The binder covered a broad surface of a DUF4304 domain-containing protein from Eubacteriales. Exposed strands offered a mix of hydrophobic and basic side chains, bordered by a helix and by loops carrying serines, lysines and aromatic residues.

Target sequence: MKINKQVQMQIFKQIKDISIREGFKANSSSIYKVMGDNFVHVDYLIVESKKLVFRIYVKKYSYDKIFWTILKMDENLKKKDSLRATGAFRAPSILIKKGEYEYLEDVKELSESFVSEVITVINSFLVDLDINKYVITHEDLQDNMILKCLAYIDADKQSKAVLIAKKELENENKGRFENDGKGFFEWLLF

The starting design was an 87-residue minibinder: SEKKEFIRKVLDKLEDSDTQEKMIKVMEDAFGGTPFDFLDFDMSLEDFREQVFNQIKDLYVDFFYDDDDEYDDVMFLDIEELKKVVE

A binder loop running through L39 and F41 lay across the target's strands, the binder's third helix passed the target's N27, S28 and S29, and its fourth helix met the target's first. Each candidate added one mutation to the incumbent, the best design so far. All structures and outcomes here were computed, so every verdict came from a predicted interface and none from an assay.

## Candidate 1: D58E

The D58E variant was predicted to bind worse than the incumbent. In the binder's third helix, D58 had hydrogen-bonded to the target's N27, S28 and S29. Glutamate kept the charge but only rested against target T86, and the pose shifted. One extra methylene probably put the carboxylate out of register with its partners.

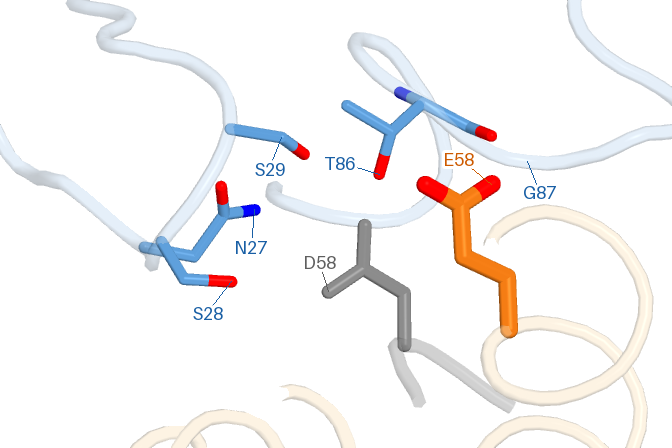
Binder D58E beside target N27, S28, S29 and T86, with the old side chain gray, the new one orange and target residues blue. The close-ups each come from a single predicted structure, whose polar contacts are dashed; the description keeps to bonds found in a majority of the models.

## Candidate 2: D47E

D47E was a large predicted regression. Like aspartate, glutamate at this third-helix position touched target V47 and hydrogen-bonded to the backbone of target E48. The binder's loop even gained backbone bonds to target R176 and E178, so the contacts did not explain the drop.

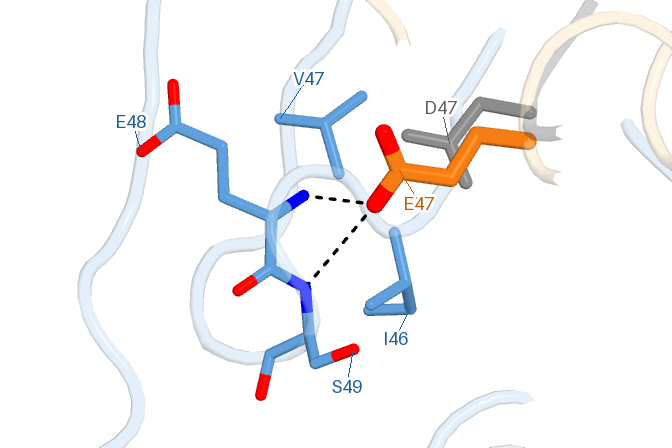
Binder D47E with target I46, V47, E48 and S49.

## Candidate 3: F41Y

Swapping in F41Y left a weaker predicted binder. From the binder's loop, F41 had nestled against target V53, F54, R55 and K98, whereas tyrosine found no lasting contact. Lysine and arginine have greasy stems that can cradle a ring, and this site may have had no room or partner for an added hydroxyl.

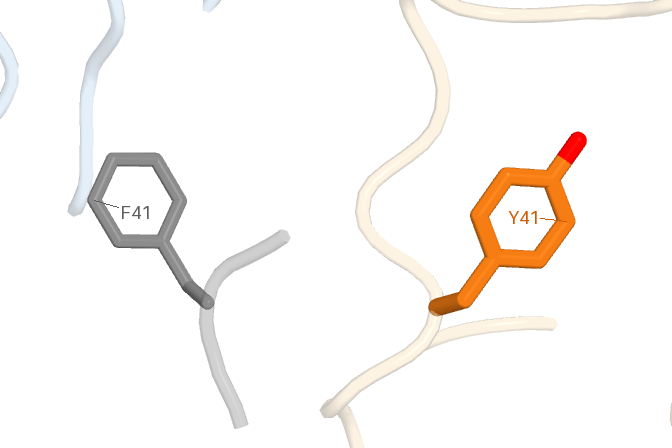
Binder F41Y, with the old binder overlaid on the new pose and no target residue near enough to draw.

## Candidate 4: E81Y

With E81Y in place, the modelled target was engaged less well. Neither residue at this position in the binder's fifth helix made sustained contact with the target. Binder D40 newly touched target R55, but that offered no clear reason for the decline.

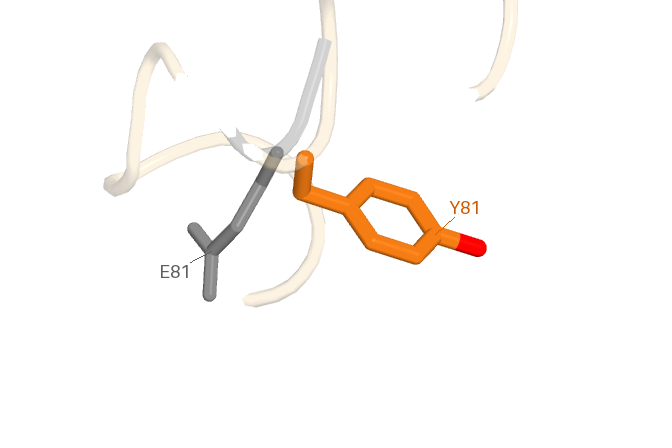
Binder E81Y, with the old binder overlaid on the new pose and no target residue within drawing range.

## Candidate 5: M75L

With M75L, the binder was predicted to hold the target less firmly. In the fourth helix, M75 had lain against target K16 and N27. Leucine kept both and added target S28, while binder E50 lost its hydrogen bond to target Q8. Flexible, unbranched methionine may have fitted this polar edge more comfortably.

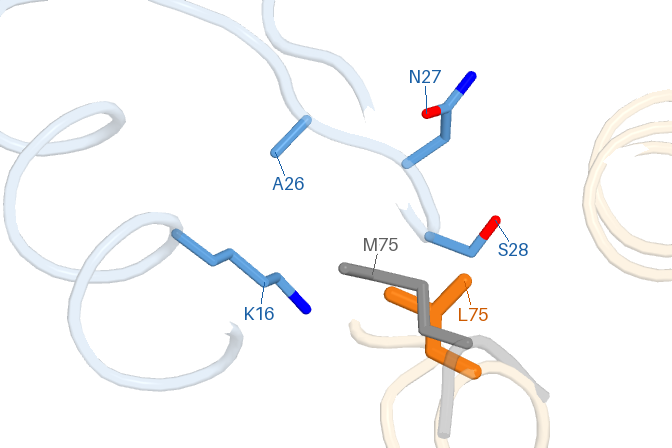
Binder M75L with target K16, A26, N27 and S28.

## Candidate 6: L39I

Against the target, L39I made for a worse predicted binder. The binder's loop residue L39 had sat against target L45 and R55, and isoleucine held on to neither. Since the two are isomers, shape was the likely cause: isoleucine branches closer to the backbone and presents its bulk differently.

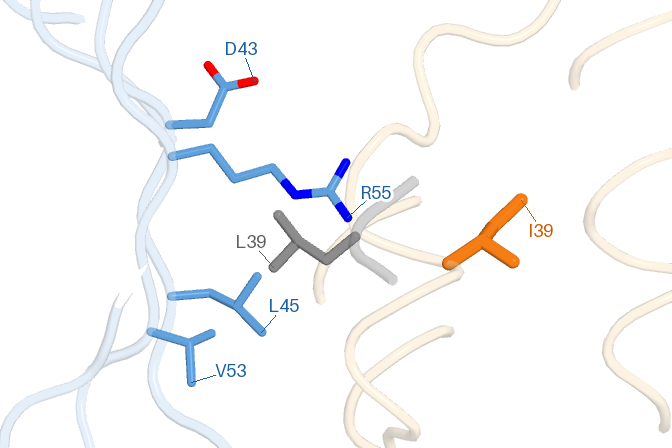
Binder L39I with target D43, L45, V53 and R55.

## Candidate 7: Y71V

For the Y71V variant, the computed interface was poorer. Y71, in a binder loop, had only grazed target A26 and K80, and valine settled against target N27 instead. Binder D40 gained a backbone bond to target K98, while binder E50 lost target Q8. These mixed changes gave no clear explanation.

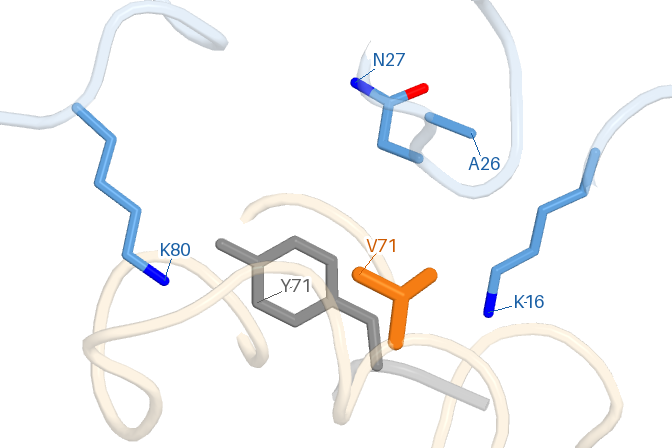
Binder Y71V with target K16, A26, N27 and K80.

## Candidate 8: D58S

D58S fell far behind the incumbent in the prediction. Serine gave up aspartate's bonds to target N27, S28 and S29 for one to the backbone of target T86. The pose moved, and binder M43, E50 and M75 lost contacts. A short, neutral hydroxyl apparently could not replace a carboxylate that accepts several hydrogen bonds at once.

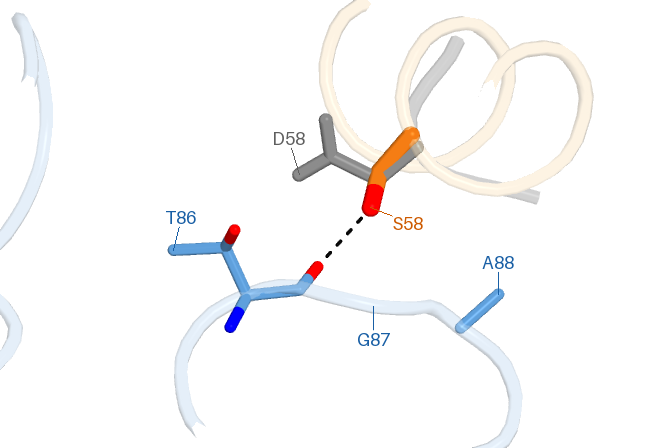
Binder D58S with target T86, G87 and A88, the old binder overlaid on the new pose.

## Candidate 9: D58T

Introducing D58T left a much weaker predicted binder. Threonine merely leaned on target T86, without aspartate's hydrogen bonds. The binder again shifted, losing contacts with target L45, V47 and Q8 and bringing its K3 near the like-charged target K79. The repeated movement suggested that D58 helped position the whole binder.

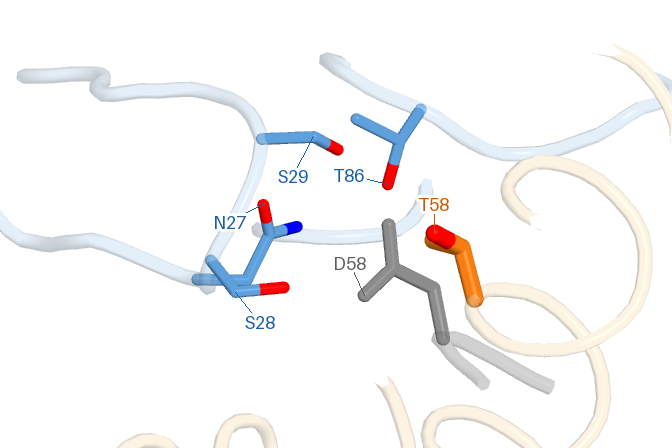
Binder D58T with target N27, S28, S29 and T86.

## Candidate 10: L59V

With L59V in place, the target was predicted to be engaged better. Both leucine and valine at this third-helix position touched target F89, so the contacts alone did not explain the gain. The smaller side chain may have let the helix sit closer while keeping a hydrophobic partner for the ring. L59V was carried forward in the new incumbent.

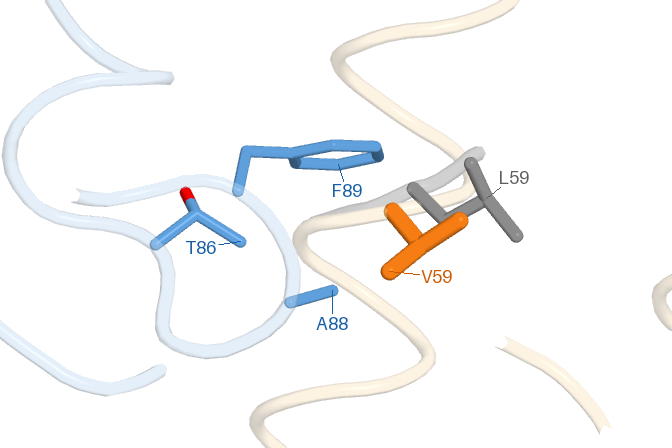
Binder L59V with target T86, A88 and F89.

## Candidate 11: D47F

With D47F, the binder's predicted hold was far weaker. Aspartate had touched target V47 and bonded to the backbone of target E48, but the variant could not be placed reliably, so its contacts were unknown. Together with D47E, this suggested little tolerance for a larger side chain here, charged or not.

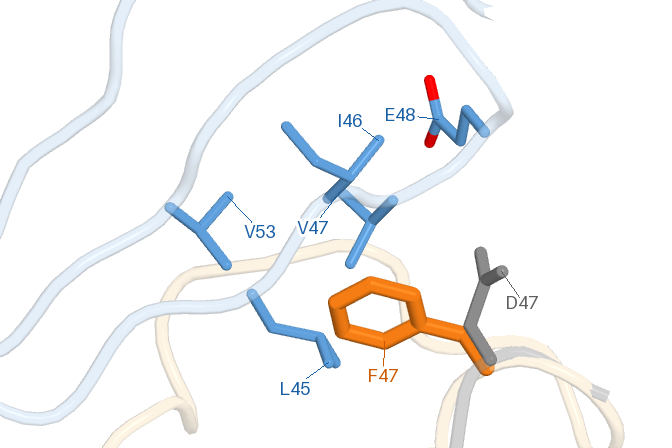
Binder D47F overlaid on the earlier design's pose, with target L45, I46, V47, E48 and V53.

## Candidate 12: Q51K

Q51K made for a far worse binder in the model. Lysine kept glutamine's contact from the third helix to target L45, but binder M43, D58 and V59 lost contacts with target V47, S29 and F89, respectively. A new salt bridge from binder D72 to target K13 did not compensate. Positive charge may have been unwelcome on a surface that included target R55.

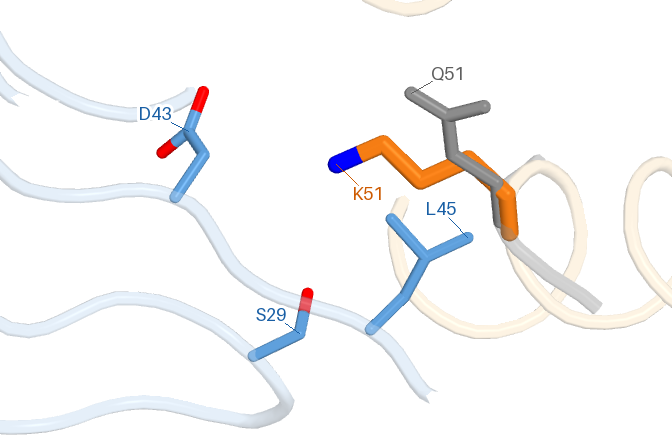
Binder Q51K with target S29, D43 and L45.

## Candidate 13: T34F

The T34F variant was expected to bind less well. In the binder's loop, T34 had touched target F177, and phenylalanine also reached target F67, W68 and A88. However, binder M43, D58 and Y71 lost contacts elsewhere. The ring suited its aromatic neighbours chemically, but accommodating it may have unsettled the rest of the interface.

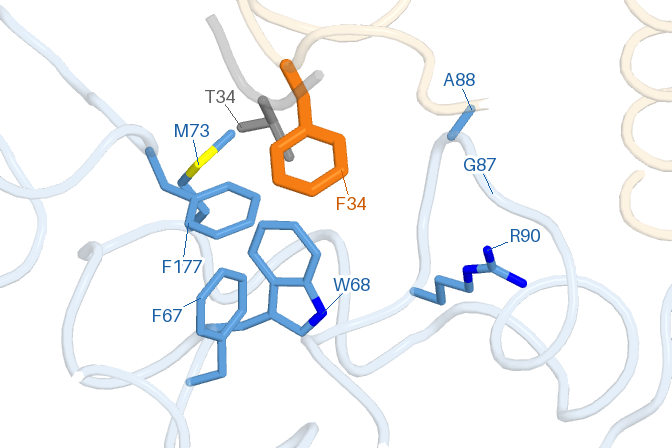
Binder T34F with target F67, W68, A88 and F177.

## Candidate 14: G33Y

G33Y was a computed step down from the incumbent. Glycine in the same loop had just brushed target F177. Tyrosine lay against target W68, A88 and F177 and bonded to the backbone of target R90, while contacts with target V47 and S28 were lost. As with T34F, local gains seemed to be paid for farther away.

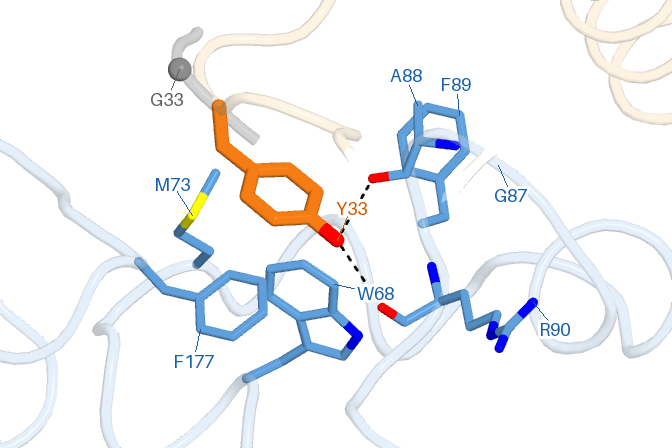
Binder G33Y with target W68, A88, R90 and F177, the old binder overlaid on the new pose.

## Candidate 15: D58H

Swapping in D58H greatly weakened predicted binding. Histidine still touched target N27 and hydrogen-bonded to target S29, but lost the rest of aspartate's network, and binder N54 and K57 parted from target S28. Longer, shorter, branched and ring-shaped replacements had all fared worse, suggesting that this loop needed aspartate's particular reach and charge together.

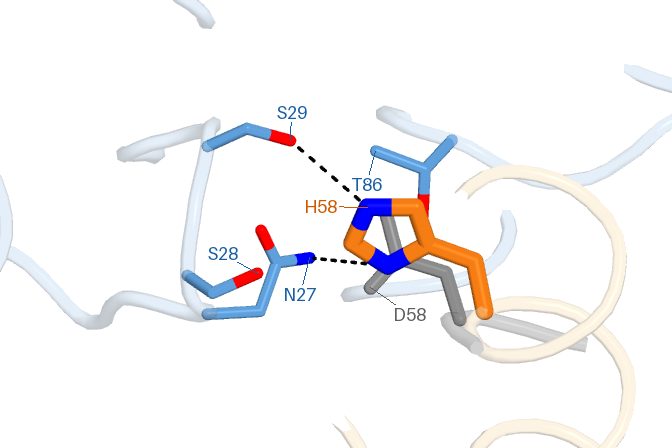
Binder D58H with target N27, S28, S29 and T86.

## Candidate 16: P35G

With P35G, the modelled binder engaged the target better than the incumbent did. Glycine lost proline's packing against target R176 but kept the backbone hydrogen bond to it, and binder T34 gained a backbone-to-backbone bond with target E178. Removing proline's rigid ring plausibly let the loop align with the target's main chain. P35G joined L59V in the incumbent.

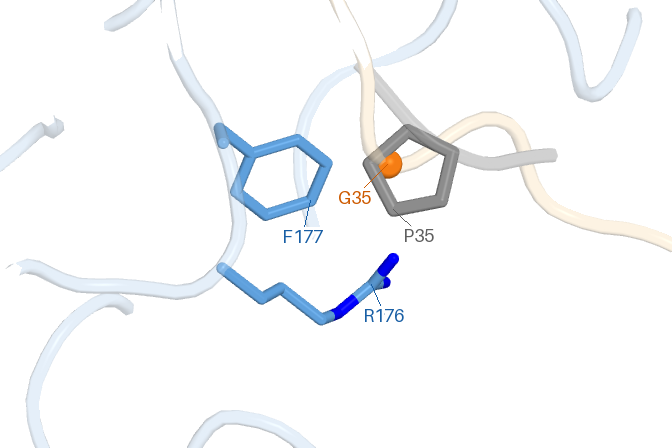
Binder P35G with target R176 and F177.

## Candidate 17: L39N

With L39N, the binder was predicted to hold on less firmly. Leucine had by then contacted target D43, Y44, L45 and R55, whereas asparagine only skimmed R55. Binder T34 also lost its bonds to target E178. Alongside L39I, this suggested that the site favored both leucine's shape and its nonpolar character.

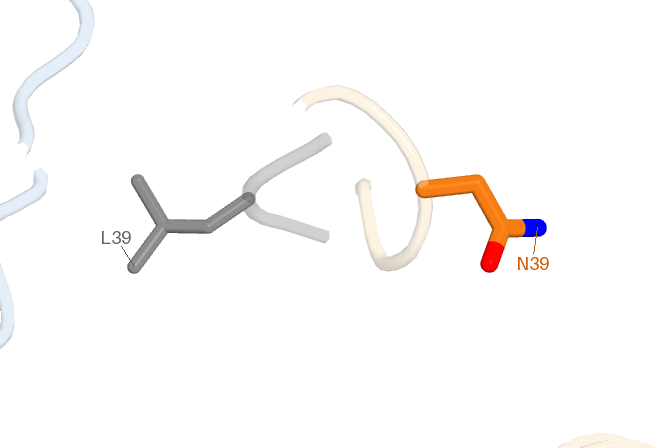
Binder L39N, with the old binder overlaid on the new pose and no target residue close enough to show.

## Candidate 18: D62N

D62N made for a poorer predicted binder. From the third helix, D62 had formed salt bridges with target K79 and K80. Asparagine kept the contact with target L83 and hydrogen-bonded to target S82, but lost the bridges, and the binder's loop lost bonds to target R176 and E178. With size nearly unchanged, the missing charge was the likely cause.

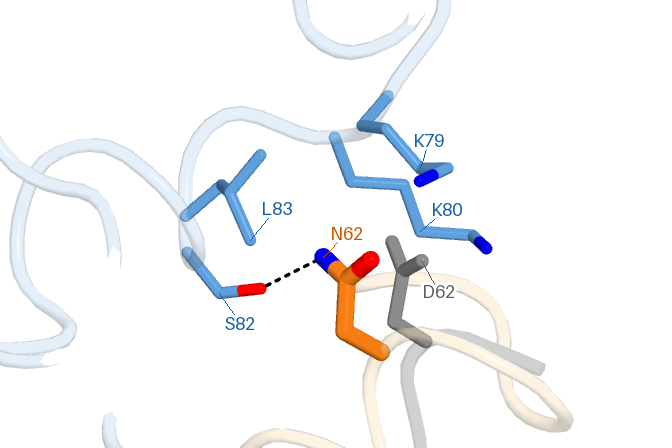
Binder D62N with target K79, K80, S82 and L83.

## What the predictions favored

The best design carried L59V and P35G. It was predicted to bind far better than the start, with a confidently modelled interface.

Final sequence: SEKKEFIRKVLDKLEDSDTQEKMIKVMEDAFGGTGFDFLDFDMSLEDFREQVFNQIKDVYVDFFYDDDDEYDDVMFLDIEELKKVVE

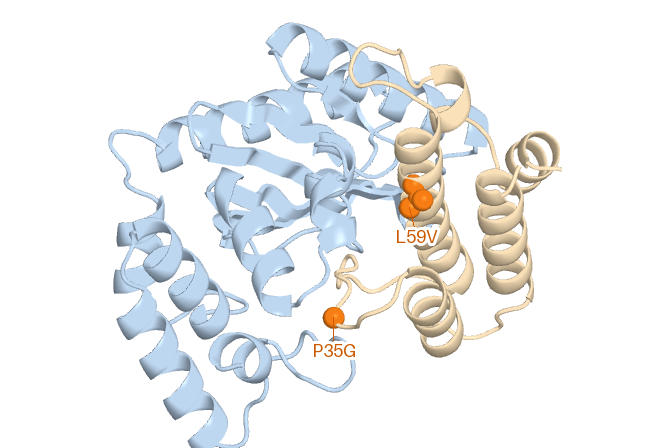
The final complex, with the target pale blue, the binder pale orange and side chains that differ from the start as orange spheres.

Across the target's strands, the predictions favored leucine at binder position 39 and phenylalanine at 41, against the patch around target L45, V53 and R55. They favored aspartate at 58 for the target's N27 to S29 loop, at 47 beside target V47 and E48, and at 62 for target K79 and K80. A compact valine at 59 suited target F89, glycine at 35 accompanied backbone pairing near target R176 and E178, and methionine was preferred to leucine at 75. Binder F76, against the target's first helix, and the salt bridges from binder D37 and D40 also featured in the modelled interface but went untested.

The predictions disfavored enlarging binder position 47, replacing D58, neutralizing D62, placing lysine at 51 and adding aromatic bulk at 33 or 34. Even conservative swaps at 39 and 41 were costly. Overall, they favored side chains of closely matched length, shape and charge over larger ones that simply touched more of the target.